# Designing a minibinder against a mannose transporter IIB subunit

The target was the PTS system mannose-specific transporter subunit IIB from Bacillota.

Target sequence: MIILTRVDHRLLHGQVAFSWTQAIGADCILIANDDVPKNEIRKTTIKLAKPQGVKLVIKSIQDSISALQSGVTDKYKLFIVVESIKDAYALAKACPEIKHINLGGIKAKEGTRSLGKAVNVLREEEELLKQLLAEQVEVEIRQVPADKKVAAKEVL

Starting binder sequence: PEELFRRLRAQAQWAVRELAEGDPQILREGEELTERFVAESKRNLDRYLRQGMTLEEIFYYLVDVFIERIVALGLEIKRRQQ

Here is the predicted structure of the unmutated complex.
């Protein structure tokens, strides 16, 4: 069962690994990303951030979609982590069971607008979020579980 | 705070073993790094607390710092072995 999908430009790091995983009761983390499976340094860094007693799986976006659609992940309390809004959108379009997206960390760059403390989005990313909201996907902004939840529909 | 450092050491030891995959040089140097890092972290605890961090936030931060250091050490060791 997919519990949460988080967008975080750092993917898995101590704060995410130890706070979010515990707060949502996840027993499996899926890192869905097209670079990490092929990038040994990045993959190793992510593997070392894994909390004990939690399964970690690293897959490309397409392999993640295939695994989700096949039902092999249905037995887990699954926490999905992606690097970008584009990747979250791709997963949500392919997997209707993704109903809750947390925007946790997206770096500011030229052309971005701030939606919150650590969340900066391009205009085209705003459009993807609006499409997700129209499909009844909850999109919210929090860096850590204890933060006040900010609904994305209120700031778009 | 003694529980924080016990957890930190355990997490660091696990990370060293995972990174090393049996390489005895990484195991040896990783163990030495672990002990220096825990000692350094103990010396810095009051500073982190004065910065307003909770013990839980300090733990998350220290895990991230250790991972960066052990990955860098592993890369250096592999470079020396070439």
């Amino acid at each position: 069962m997919i519990i949460l999908t988080r967008v975080d430009h750092r993917l898995l790091h101590g704060q995410v690994a130890f706070s979010w995983t515990q707060a949502i009761g996840a027993d499996c983390i899926l890192i869905a990303n097209d670079d990490v499976p092929k990038n040994e340094i990045r993959k190793t860094t992510i593997k070392l951030a894994k909390p004990q007693g939690v399964k970690l799986v690293i897959k490309s976006i397409q392999d993640s979609i295939s695994a989700l659609q096949s039902g092999v992940t249905d037995k887990y309390k699954l926490f999905i982590v992606v690097e970008s809004i584009k990747d979250a959108y791709a997963l949500a379009k392919a997997c209707p069971e993704i109903k809750h997206i947390n925007l946790g960390g997206i770096k500011a760059k030229e052309g971005t607008r701030s939606l919150g403390k650590a969340v900066n989005v391009l205009r085209e990313e705003e459009e993807l979020l609006k499409q997700l909201l129209a499909e009844q996907v909850e999109v919210e902004i929090r860096q850590v579980p204890a933060d006040k939840k900010v609904a994305a529909k209120e700031v778009l | 705070p003694e529980e924080l450092f016990r957890r930190l050491r355990a997490q660091a030891q696990w990370a060293v073993r995972e990174l090393a995959e049996g390489d005895p040089q990484i195991l040896r140097e990783g163990e030495e790094l672990t002990e220096r890092f825990v000692a350094e972290s103990k010396r810095n605890l009051d500073r982190y607390l004065r910065q307003g961090m909770t013990l839980e936030e300090i733990f998350y931060y220290l895990v991230d710092v250790f991972i960066e250091r052990i990955v860098a050490l592993g890369l250096e060791i592999k470079r020396r072995q070439q």

All structures and binding outcomes here were predicted by computation, and none was measured.

Round 1. Swapping in tryptophan in place of Ile67 left the binder far weaker in the prediction. On the binder's third helix, isoleucine had packed against target Thr45, Leu48 and Ala49. The variant could not be placed reliably, suggesting that the bulky indole ring did not fit this patch. The starting design remained the parent, the best design so far.

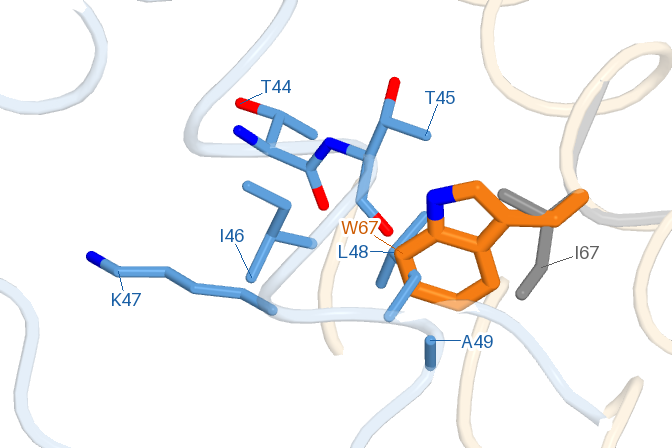
Tryptophan (orange) in place of binder Ile67 (gray), overlaid on the parent's pose, with target residues Thr44 through Ala49 in blue. Each close-up shows one of several predicted models, with close polar atoms joined by dashes; a bond that most other predictions lack is treated as absent in the text.

Round 2. Incorporating glutamine in place of Phe59 sharply reduced predicted affinity. This third-helix phenylalanine had rested against target Phe18, whereas glutamine made no lasting contact. Losing the nonpolar packing between two aromatic rings was the likely cost.

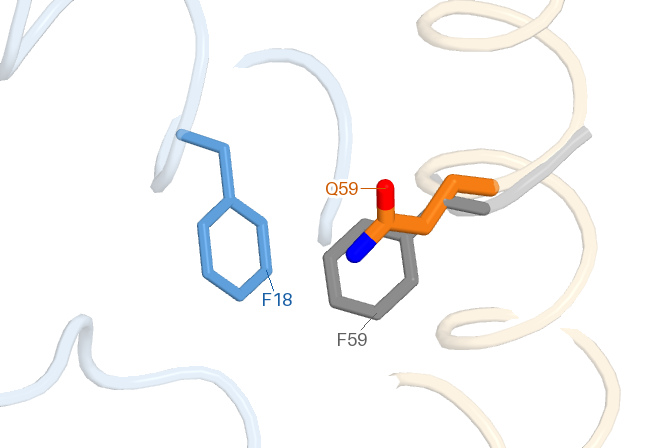
Glutamine in place of binder Phe59, beside target Phe18.

Round 3. With phenylalanine in place of Leu19, on the first helix, modelled affinity went down. Leucine had only grazed target Thr44 and Leu48. The ring packed against both, but binder Trp14 lost its contact with target Lys50, so the added bulk may have disturbed neighbouring packing.

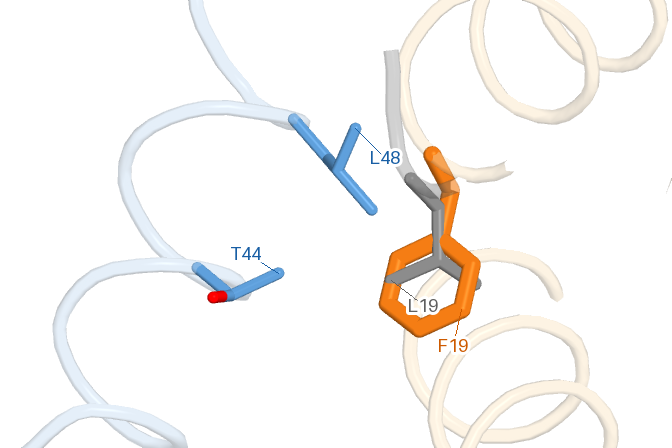
Phenylalanine in place of binder Leu19, with target Thr44 and Leu48.

Round 4. The variant with phenylalanine in place of Leu33 and valine in place of Ile70 gained predicted binding strength and became the parent. Position 33, on the second helix, had no consistent target contact before or after, while position 70, on the third, still just brushed target Leu48. Elsewhere, binder Ala15 settled against target Leu48, and binder Asp64 stopped packing against target His13. The helices may have shifted subtly, but neither substitution could be credited alone.

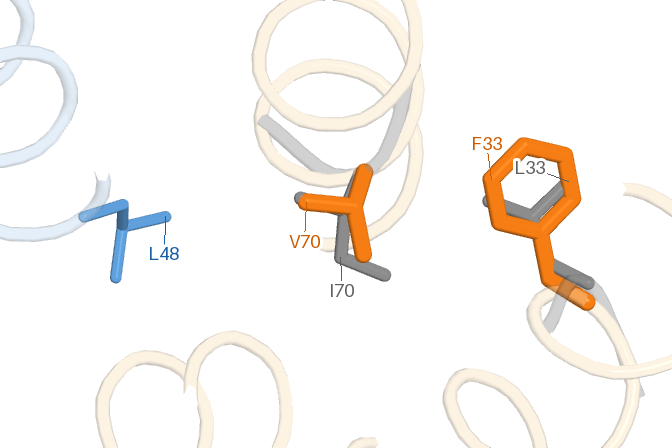
Valine in place of binder Ile70 and phenylalanine in place of binder Leu33, with target Leu48.

Round 5. For isoleucine in place of Glu18 together with methionine in place of Ile67, the prediction was far worse. Binder Glu18, on the first helix, had skimmed target Leu48, while Ile67 had covered target Thr45, Leu48 and Ala49. No dependable bound arrangement emerged. Losing Ile67 was a plausible cause given round 1, though the two effects could not be separated.

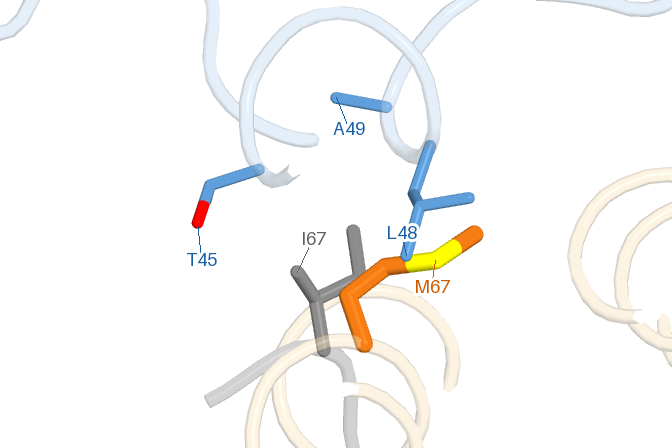
Methionine in place of binder Ile67, with target Thr45, Leu48 and Ala49.

Round 6. Swapping in glutamine in place of Leu4 gave a design predicted to bind much like the parent. Neither side chain at this early first-helix position held a contact with the target, which probably explained the tolerance. The parent kept leucine.

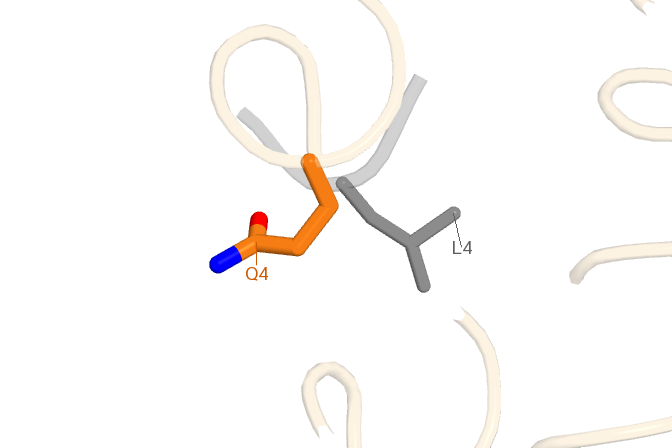
Glutamine in place of binder Leu4, with no target residue near enough to draw.

Round 7. Incorporating phenylalanine in place of Trp14 boosted predicted affinity, and the substitution was carried forward. Both rings reached from the first helix to pack against target Leu48 and Lys50, so the contacts did not explain the gain. The smaller ring may have fitted more comfortably against the leucine and the lysine's hydrocarbon stem.

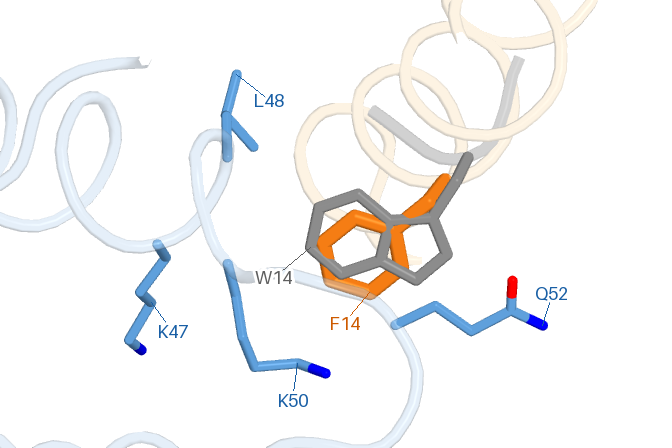
Phenylalanine in place of binder Trp14, with target Lys47, Leu48, Lys50 and Gln52.

Round 8. With alanine in place of Gln11, computed affinity fell steeply. In the parent, this first-helix glutamine lay against target Phe18 and hydrogen-bonded to the backbone of target Leu48 and Lys50. The variant had no reliable placement, probably because a methyl group offered neither that reach nor those bonds.

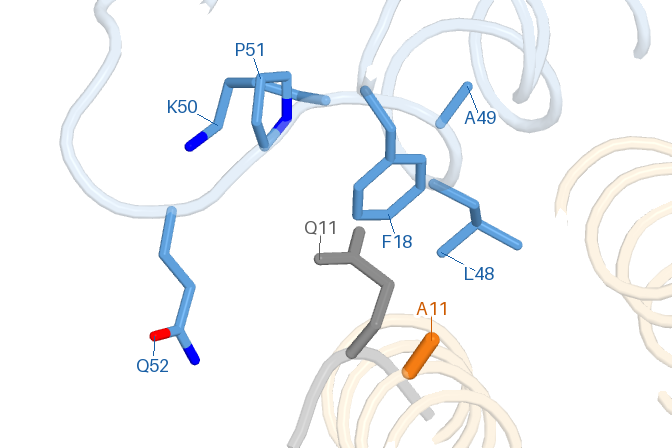
Alanine in place of binder Gln11, with target Phe18 and Leu48 through Gln52.

Round 9. The variant with glutamine in place of Glu18 lost predicted binding strength against the parent. Both side chains made only glancing contact with target Leu48. However, binder Gln11 lost its hydrogen bond to that residue's backbone, and binder Phe14 traded target Leu48 for Gln52. Removing the charge seemed to loosen the neighbouring contacts indirectly.

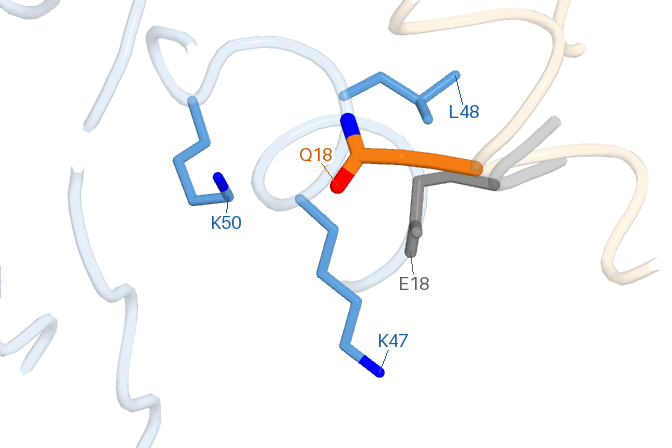
Glutamine in place of binder Glu18, with target Lys47, Leu48 and Lys50.

Round 10. For leucine in place of Phe14 plus leucine in place of Val63, the computed verdict was far worse. Binder position 14 left target Leu48 and Lys50 for Gln52, while position 63, on the third helix, stayed against target Phe18. Binder Gln11 lost both bonds to the target backbone, and binder Phe59 came away from target Phe18. The disruption was widespread and could not be assigned to either substitution alone.

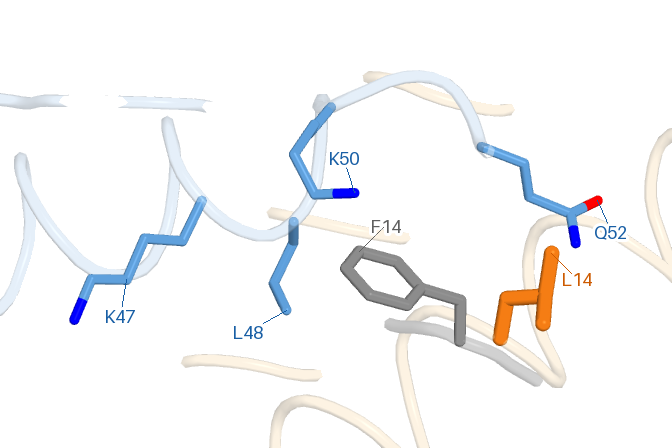
Leucine in place of binder Phe14, with target Lys47, Leu48, Lys50 and Gln52.

Round 11. Swapping in histidine in place of Gln11 produced a stronger predicted binder, which became the parent. Histidine kept the packing against target Phe18 and the hydrogen bond to the backbone of target Leu48, though not the one to Lys50. Its flat, polar ring may have suited the aromatic neighbour better while still donating a hydrogen bond.

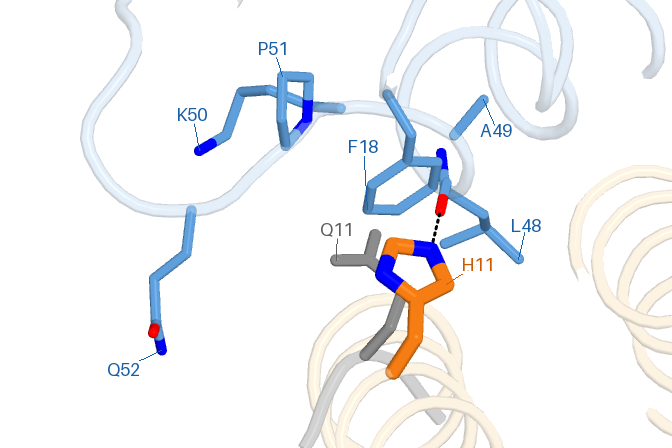
Histidine in place of binder Gln11, with target Phe18 and Leu48 through Gln52.

Round 12. Incorporating glutamine in place of Asp64 greatly reduced modelled affinity. This third-helix aspartate had formed a salt bridge with target Arg10 and a hydrogen bond to the backbone of target Gly14. Neutral glutamine kept that bond and packed against target His13 but lost the salt bridge, pointing to the charge pair as the important feature.

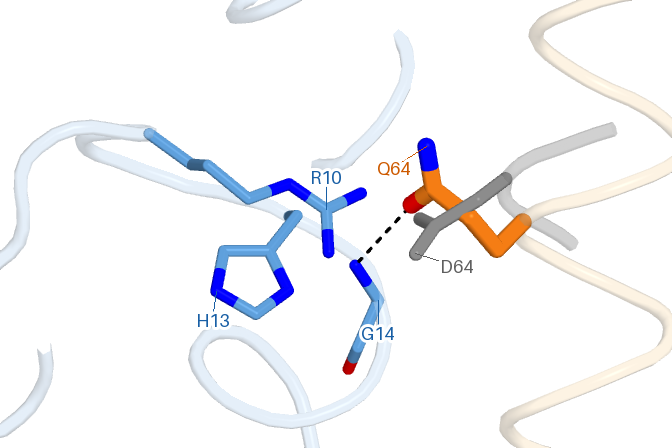
Glutamine in place of binder Asp64, with target Arg10, His13 and Gly14.

Round 13. With valine in place of Leu19, predicted affinity dropped sharply. By now the binder's leucine packed against target Leu48, which the shorter valine scarcely reached. Binder Glu18 and Asp64 gained contacts with target Leu48 and His13, respectively, but binder His11 lost target Phe18. The new contacts apparently did not compensate.

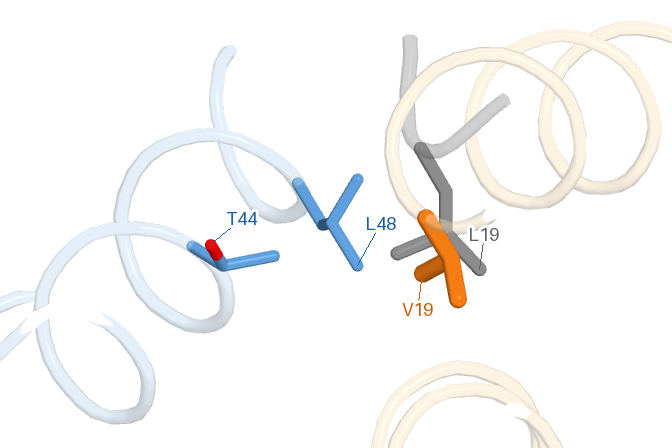
Valine in place of binder Leu19, with target Thr44 and Leu48.

Round 14. The variant with phenylalanine in place of His11 lost a great deal of predicted binding strength. The new ring could not hydrogen-bond to the backbone of target Leu48 and hardly met that residue. Binder positions 11, 59 and 63 all lost target Phe18, and binder Ala15 lost target Leu48. An aromatic ring alone seemed insufficient without the hydrogen bond that glutamine and histidine had both supplied.

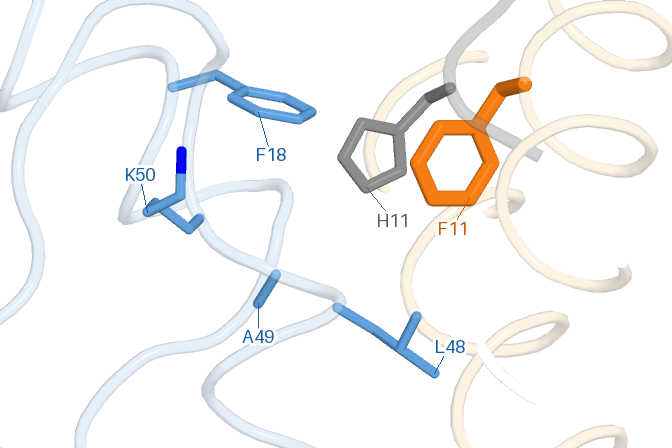
Phenylalanine in place of binder His11, with target Phe18, Leu48, Ala49 and Lys50.

Round 15. For phenylalanine in place of His11 combined with tyrosine in place of Ala15, the prediction was far worse, with no trustworthy bound structure. In the parent, both first-helix residues had engaged target Leu48, and His11 had also met target Phe18. Tyrosine may have crowded the space that alanine fitted, but its effect was uncertain because the other substitution had already been damaging alone.

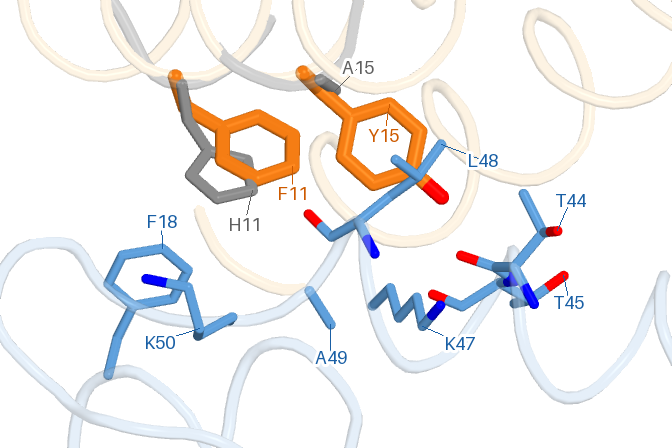
Phenylalanine and tyrosine in place of binder His11 and Ala15, overlaid on the parent's pose, with target residues including Phe18, Thr44 and Leu48.

Round 16. Swapping in tryptophan in place of Glu18 left a far weaker predicted binder. Tryptophan packed against target Lys47 and Leu48, where glutamate had only brushed the latter, so the contacts did not account for the loss. Glutamate's negative charge may have suited the nearby target lysines, although no salt bridge was seen.

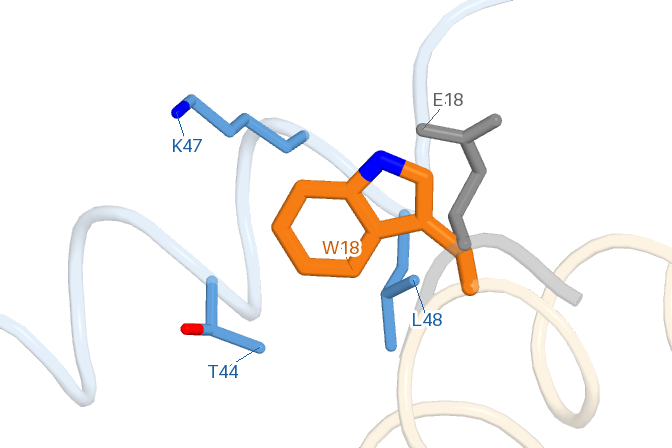
Tryptophan in place of binder Glu18, with target Thr44, Lys47 and Leu48.

Round 17. Incorporating phenylalanine in place of Leu19, this time in the current parent, greatly reduced predicted affinity. The ring kept leucine's contact with target Leu48 and added Thr44, while binder Phe14 picked up target Gln52. These gains did not explain the decline. Together with rounds 3 and 13, the result suggested a site suited to leucine's size and shape.

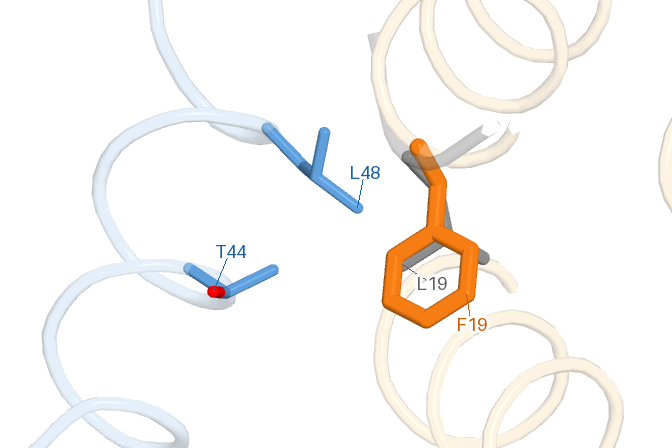
Phenylalanine in place of binder Leu19, beside target Thr44 and Leu48.

The best design was the one from round 11, predicted to bind far better than the start. It carried histidine in place of Gln11, phenylalanine in place of both Trp14 and Leu33, and valine in place of Ile70.

Final binder sequence: PEELFRRLRAHAQFAVRELAEGDPQILREGEEFTERFVAESKRNLDRYLRQGMTLEEIFYYLVDVFIERVVALGLEIKRRQQ

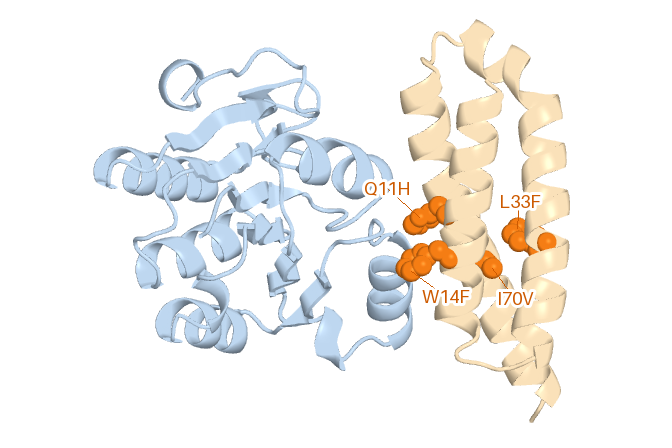
The whole final complex, with the target in pale blue, the binder in pale orange and the side chains that differ from the start as orange spheres.

The predictions favored a binder whose first and third helices fitted closely around two nonpolar target residues, Phe18 and Leu48. Target Phe18 was met by binder His11, the aromatic Phe59 and Tyr60, and the compact Val63. Target Leu48 was surrounded by the binder's aromatic Phe14, small Ala15 and aliphatic Leu19 and Ile67. Binder Tyr60 also covered target Gly14, Gln15 and Ser19, and binder Leu75 met target Ile41, though neither binder position was varied.

Two polar features were also favored. One was an acidic side chain at binder position 64, paired with target Arg10. The other was a hydrogen-bond donor at binder position 11, directed at the backbone of target Leu48, with histidine the best of those tried.

The predictions argued against removing either polar feature, replacing the binder's Glu18, making position 59 polar, enlarging position 67, or going larger or smaller than leucine at position 19. Bigger rings at binder positions 18 and 19 added contacts yet lowered predicted affinity, so fit appeared to matter more than bulk.